Nanobody substitutions against the repressor CarH

Target, the HTH-type transcriptional repressor CarH of Myxococcus xanthus: MAERTYRINIAAELAGVRVELIRAWERRYGVLTPRRTPAGYRAYTDRDVAVLKQLKRLTDEGVAISEAAKLLPQLMEGLEAEVAGRGASQDARPHAETWRESMLAATQAYDQPRVSDVLDEVLAALPPLKAFDEVLAPLLCDVGERWESGTLTVAQEHLVSQMVRARLVSLLHAAPLGRHRHGVLACFPEEEHEMGLLGAALRLRHLGVRVTLLGQRVPAEDLGRAVLALRPDFVGLSTVASRSAEDFEDTLTRLRQALPRGLPVWVGGAAARSHQAVCERLAVHVFQGEEDWDRLAGT

Starting nanobody: QLQLVESGGGLVQPGGSLRLSCAASGFDFSNYAMSWVRQPHGKGLEYIADISHQSGKTIYSDSVKGRFTISRDNAKNTLYLQMNSLKPEDTAMYYCARDFAFMYRGSMDHKGQGTQVTVSS

The site is largely helical, with a mostly nonpolar patch (target Leu140, Cys141, Met195 and Gly196) and charged residues including Asp133, Glu145 and Arg273. All structures and outcomes here are computed predictions, not assay results. Numbering runs sequentially along each chain, not by an antibody scheme. Each candidate is made from the incumbent, the best design so far, and compared with it.

1. Should we prioritize serine 30 to arginine, serine 52 to tyrosine and tyrosine 104 to leucine? No; predicted binding falls, and the start remains the incumbent. Binder Tyr104 lies against target Leu140, Met195 and Gly196, whereas leucine meets Phe132 and Gly196. Binder Tyr52 trades a hydrogen bond to target Glu145 for packing, and the new arginine finds no steady partner. The pose also shifts, so no single substitution can be blamed.

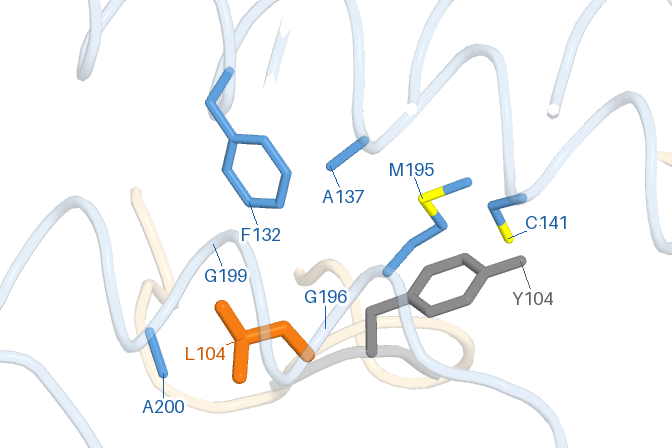
Tyrosine 104 to leucine near target Phe132, Met195 and Gly196, with the old side chain gray, the new one orange and target residues blue. These views use one predicted model apiece and draw its polar contacts as dashes; a bond that most other predictions lack is treated as absent in the text.

2. Do phenylalanine 102 to tryptophan, tyrosine 104 to methionine and serine 107 to leucine make the binder more or less effective? Less effective, by prediction, so none is kept. In a shifted pose, binder Trp102 occupies the patch that Tyr104 covers in the incumbent, while Met104 moves to target Ala200, Gly268 and Phe287. Binder Leu107 meets target Arg273 and Gln288. Hydrogen bonds to target Arg100 and Glu145 disappear, which may outweigh the new packing.

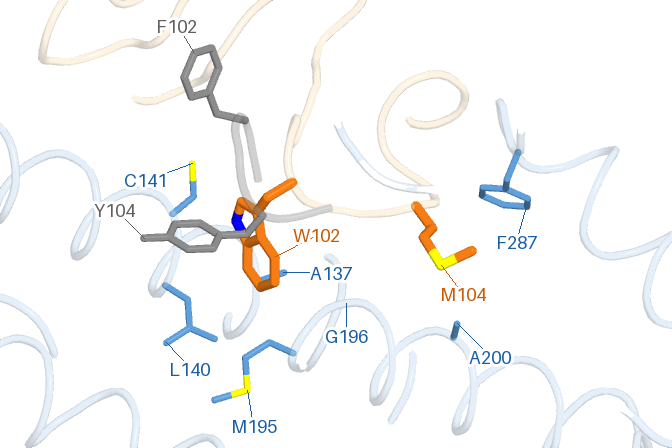
Tyrosine 104 to methionine and phenylalanine 102 to tryptophan near target Leu140, Met195 and Phe287, with the old binder laid onto the new pose.

3. Is binding diminished with lysine 57 to arginine, phenylalanine 102 to alanine and serine 107 to alanine? No, it is predicted to be about the same, and the incumbent stays. Binder Arg57 exchanges lysine's salt bridge to target Glu148 for a backbone hydrogen bond with Glu145. Binder Ala102 leaves target Cys141 for packing and a backbone hydrogen bond at Ala270, while binder position 107 loses only glancing contacts. The trades may cancel.

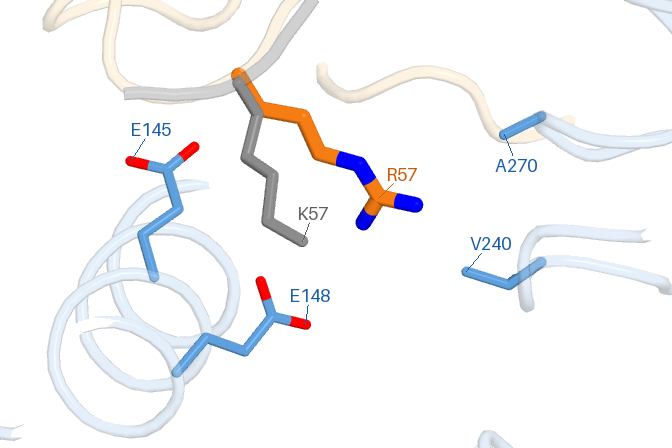
Lysine 57 to arginine near target Glu145 and Glu148.

4. Could glutamine 54 to lysine, alanine 101 to tyrosine and serine 107 to glycine give a tighter hold? Yes, the modelled hold is tighter, and this candidate becomes the incumbent. Binder Ala101 only grazes target Ala137, but the larger tyrosine rests against target Cys141. Binder positions 54 and 107 make little contact before or after. Added ring packing is a plausible cause, though no candidate isolates it.

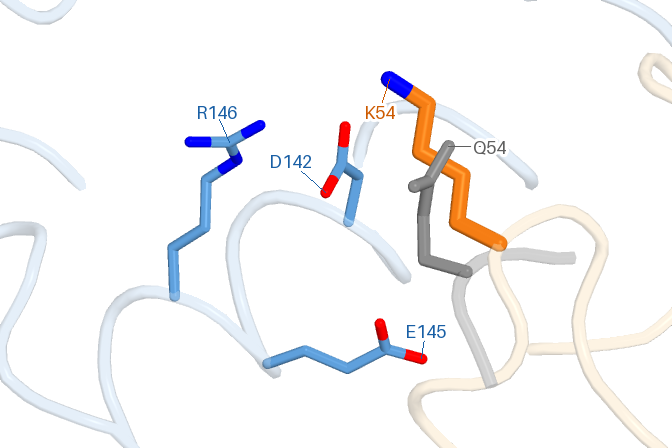
Glutamine 54 to lysine near target Asp142, Glu145 and Arg146.

5. How does methionine 103 to tyrosine compare with the incumbent? It roughly matches it in predicted binding and is not kept. Binder Tyr103 retains methionine's contact with target Val240, adds Cys141 and hydrogen-bonds to Glu148. Other contacts form too, but binder Tyr60 loses its backbone hydrogen bond to target Ser274. Extra contacts need not make a better design.

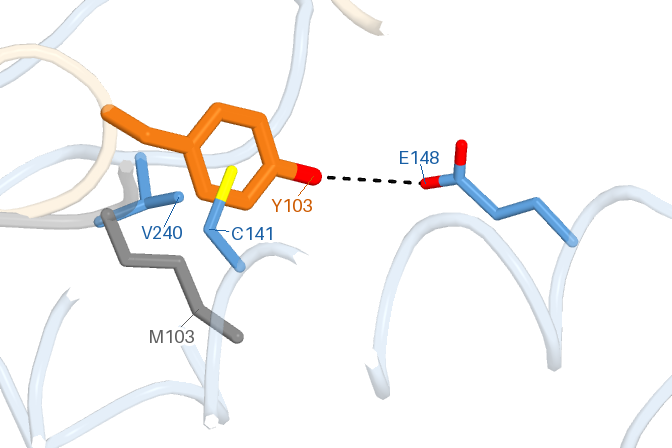
Methionine 103 to tyrosine near target Cys141, Glu148 and Val240, with the old binder laid onto the new pose.

6. What happens if we go with methionine 103 to histidine? Computed binding is roughly unchanged, so methionine stays. Binder His103 still touches target Val240 and adds His193, while binder Tyr104 loses contact with target Gly196. A small polar ring in much the same place appears to offer no net advantage.

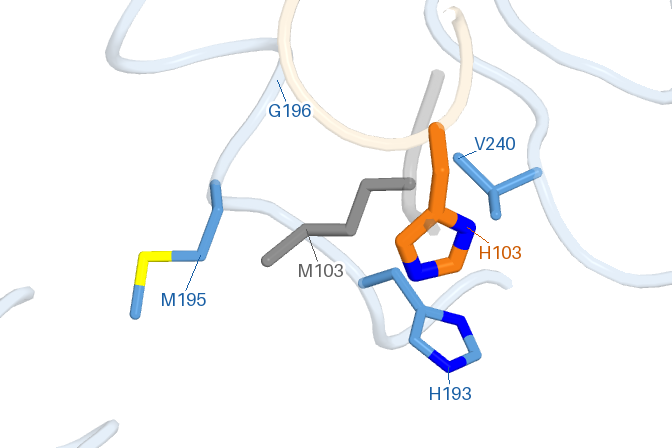
Methionine 103 to histidine near target His193 and Val240.

7. Does methionine 103 to tryptophan deserve priority? Yes; predicted binding rises, giving a new incumbent. The pose shifts, and binder Trp103 leaves target Val240 for a largely nonpolar pocket of Ala200, Gly236, Leu237, Ser238, Gly268, Phe287 and Trp293. Its broad indole ring probably fills space that methionine, tyrosine and histidine, all staying by Val240, do not. Binder Phe102 now lies by target Arg203 and Glu290.

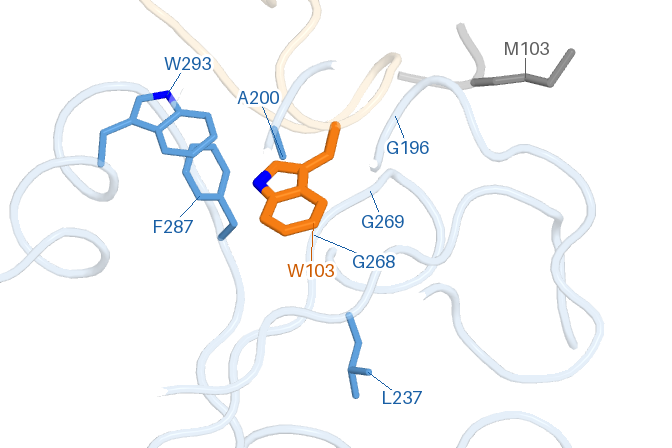
Methionine 103 to tryptophan near target Ala200, Leu237, Phe287 and Trp293, with the old binder laid onto the new pose.

8. Does aspartate 99 to arginine change how effectively the nanobody binds? Yes, it is predicted to be far less effective, and aspartate stays. Binder Asp99 forms a salt bridge with target Arg273. Arginine removes that pairing and sets two positive charges close together, probably turning attraction into repulsion.

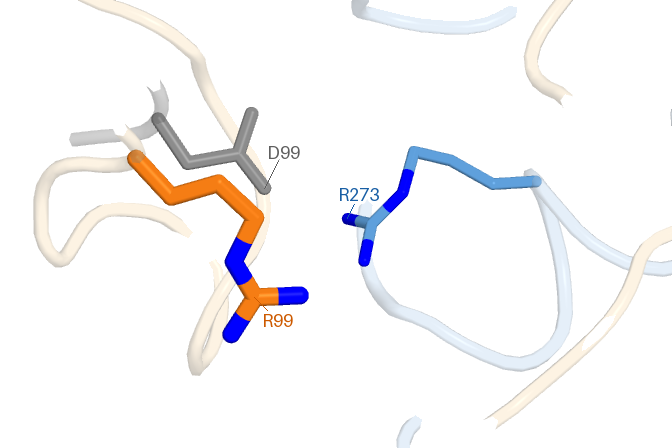
Aspartate 99 to arginine beside target Arg273.

9. Is binding enhanced or diminished with isoleucine 59 to glutamate and phenylalanine 100 to asparagine? It is diminished in the prediction, and both are dropped. Binder Phe100 rests against target Asp133, whereas asparagine hydrogen-bonds to target Glu290. The neighboring binder Phe102 loses packing against target Phe287, Gly289 and Glu290, which the new bond may not repay. Binder position 59 scarcely reaches the target in either form, and its share is unknown.

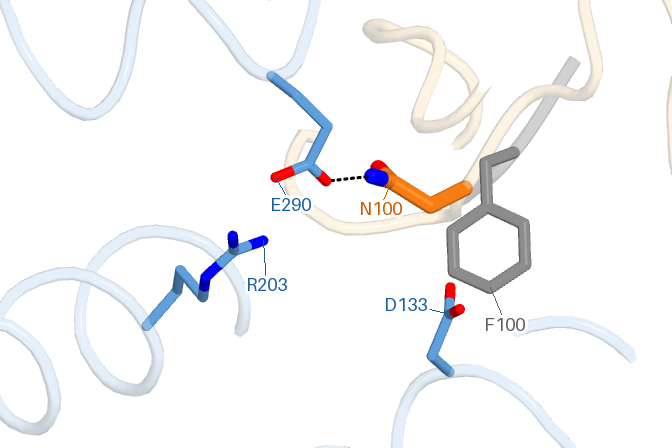
Phenylalanine 100 to asparagine near target Asp133, Arg203 and Glu290.

10. Could phenylalanine 27 to leucine and glycine 107 to serine tighten the hold? No, a far looser hold is expected, and the incumbent stands. Binder position 27 has no steady target contact either way, and Ser107 gains packing against target Phe287, so these contacts do not explain the drop. Elsewhere, binder Asp50 loses its salt bridge to target Arg273. Either substitution might alter a loop's shape, since glycine permits unusual backbone angles and phenylalanine can brace a loop from within.

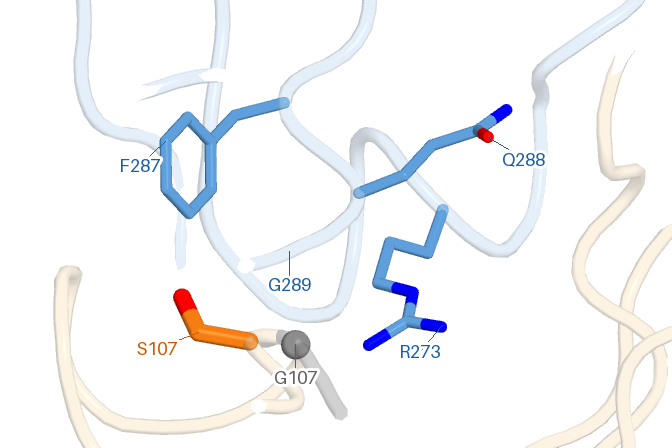
Glycine 107 to serine near target Arg273, Phe287 and Gln288.

11. How do phenylalanine 100 to lysine and phenylalanine 102 to tyrosine fare against the incumbent? The candidate is predicted to outperform it, and replaces it. Binder Lys100 keeps the packing against target Asp133 and adds a salt bridge to it. Binder Tyr102 stays against target Arg203, Phe287, Glu290 and Trp293 while gaining a hydrogen bond to Glu290. Each adds a polar partner at little cost in packing, and either or both may account for the gain.

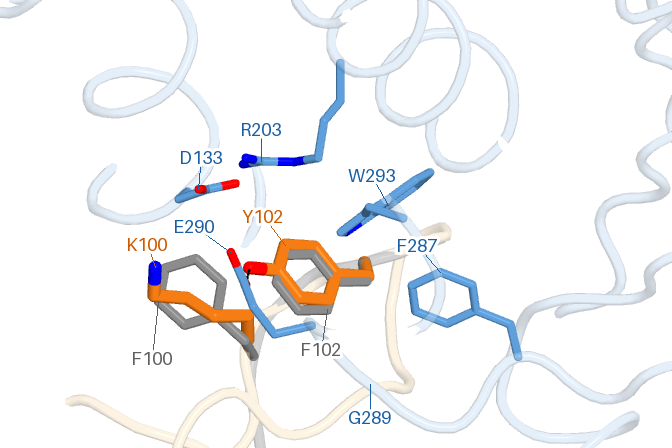
Phenylalanine 100 to lysine and phenylalanine 102 to tyrosine near target Asp133, Arg203, Glu290 and Trp293.

12. What happens with aspartate 50 to tryptophan and tyrosine 102 to histidine? Modelled binding gets much weaker, and neither is carried forward. Binder His102 keeps tyrosine's partners and adds a hydrogen bond to target Trp293. The bulky, neutral binder Trp50, however, gives up the salt bridge to target Arg273 and only brushes the surface. That is the likelier cause, although the two substitutions are not tested separately.

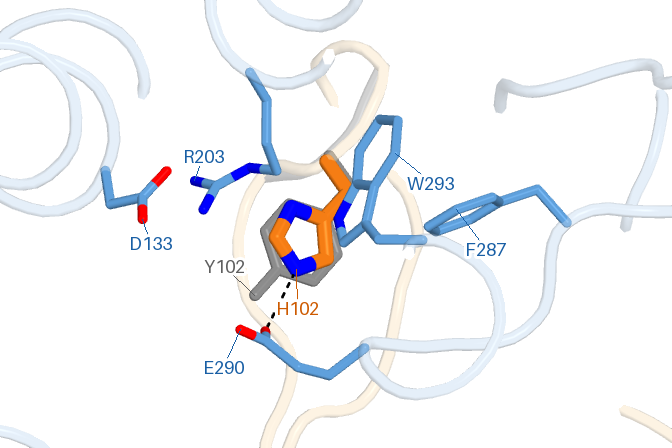
Tyrosine 102 to histidine near target Arg203, Phe287, Glu290 and Trp293.

13. Should aspartate 99 to glutamine be a priority when choosing binders to make? No; predicted binding falls, and the incumbent stays. Binder Gln99 is polar but uncharged, and the salt bridge to target Arg273 gives way to faint contact. The loss is milder than with arginine, suggesting that removing the negative charge is costly even without reversing it.

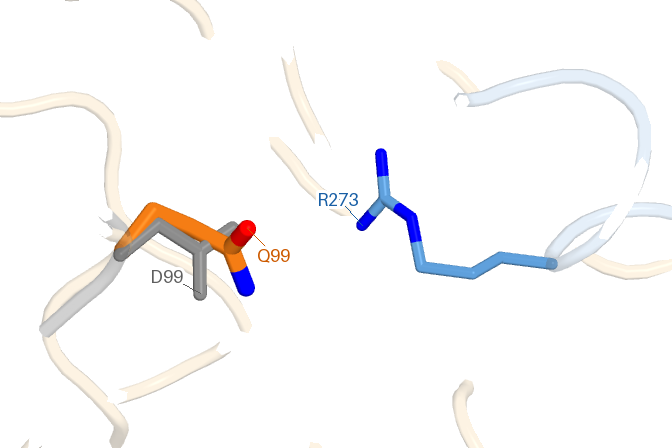
Aspartate 99 to glutamine beside target Arg273.

14. Does aspartate 99 to tyrosine leave the binder more or less effective? Far less effective, as computed, so aspartate is retained. Binder Tyr99 hardly engages target Arg273, and hydrogen bonds to target Gln276 and Glu145 are lost elsewhere. Every replacement tried here loses the salt bridge, and tyrosine's bulk may disturb the interface further.

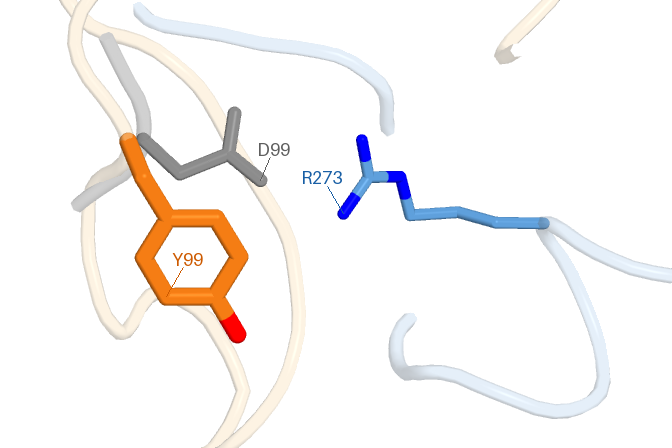
Aspartate 99 to tyrosine beside target Arg273.

The best design overall is candidate 11, which carries the substitutions of candidates 4 and 7 along with its own. It is predicted to bind far better than the start, with a confidently modelled interface.

Its sequence: QLQLVESGGGLVQPGGSLRLSCAASGFDFSNYAMSWVRQPHGKGLEYIADISHKSGKTIYSDSVKGRFTISRDNAKNTLYLQMNSLKPEDTAMYYCARDKYYWYRGGMDHKGQGTQVTVSS

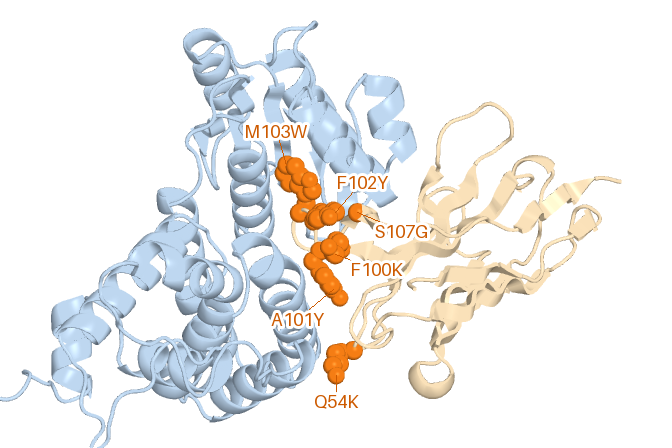
The whole final complex, with the target pale blue, the binder pale orange and side chains that differ from the start as orange spheres.

Against CarH, the predictions favor aspartates at binder positions 50 and 99, both paired with target Arg273, and tryptophan at binder position 103, in the pocket by target Phe287 and Trp293. Single substitutions support Asp99 and Trp103 directly, while the case for Asp50 is inferred.

Combined substitutions suggest a positive side chain at binder position 100, facing target Asp133, and tyrosine at binder position 102, facing target Glu290. They also support binder Tyr101 and Tyr104 around target Cys141. The predictions argue against neutral or positive replacements for the two aspartates, against changing binder Phe27 and Gly107 together, and, more tentatively, against giving up the ring of binder Tyr104.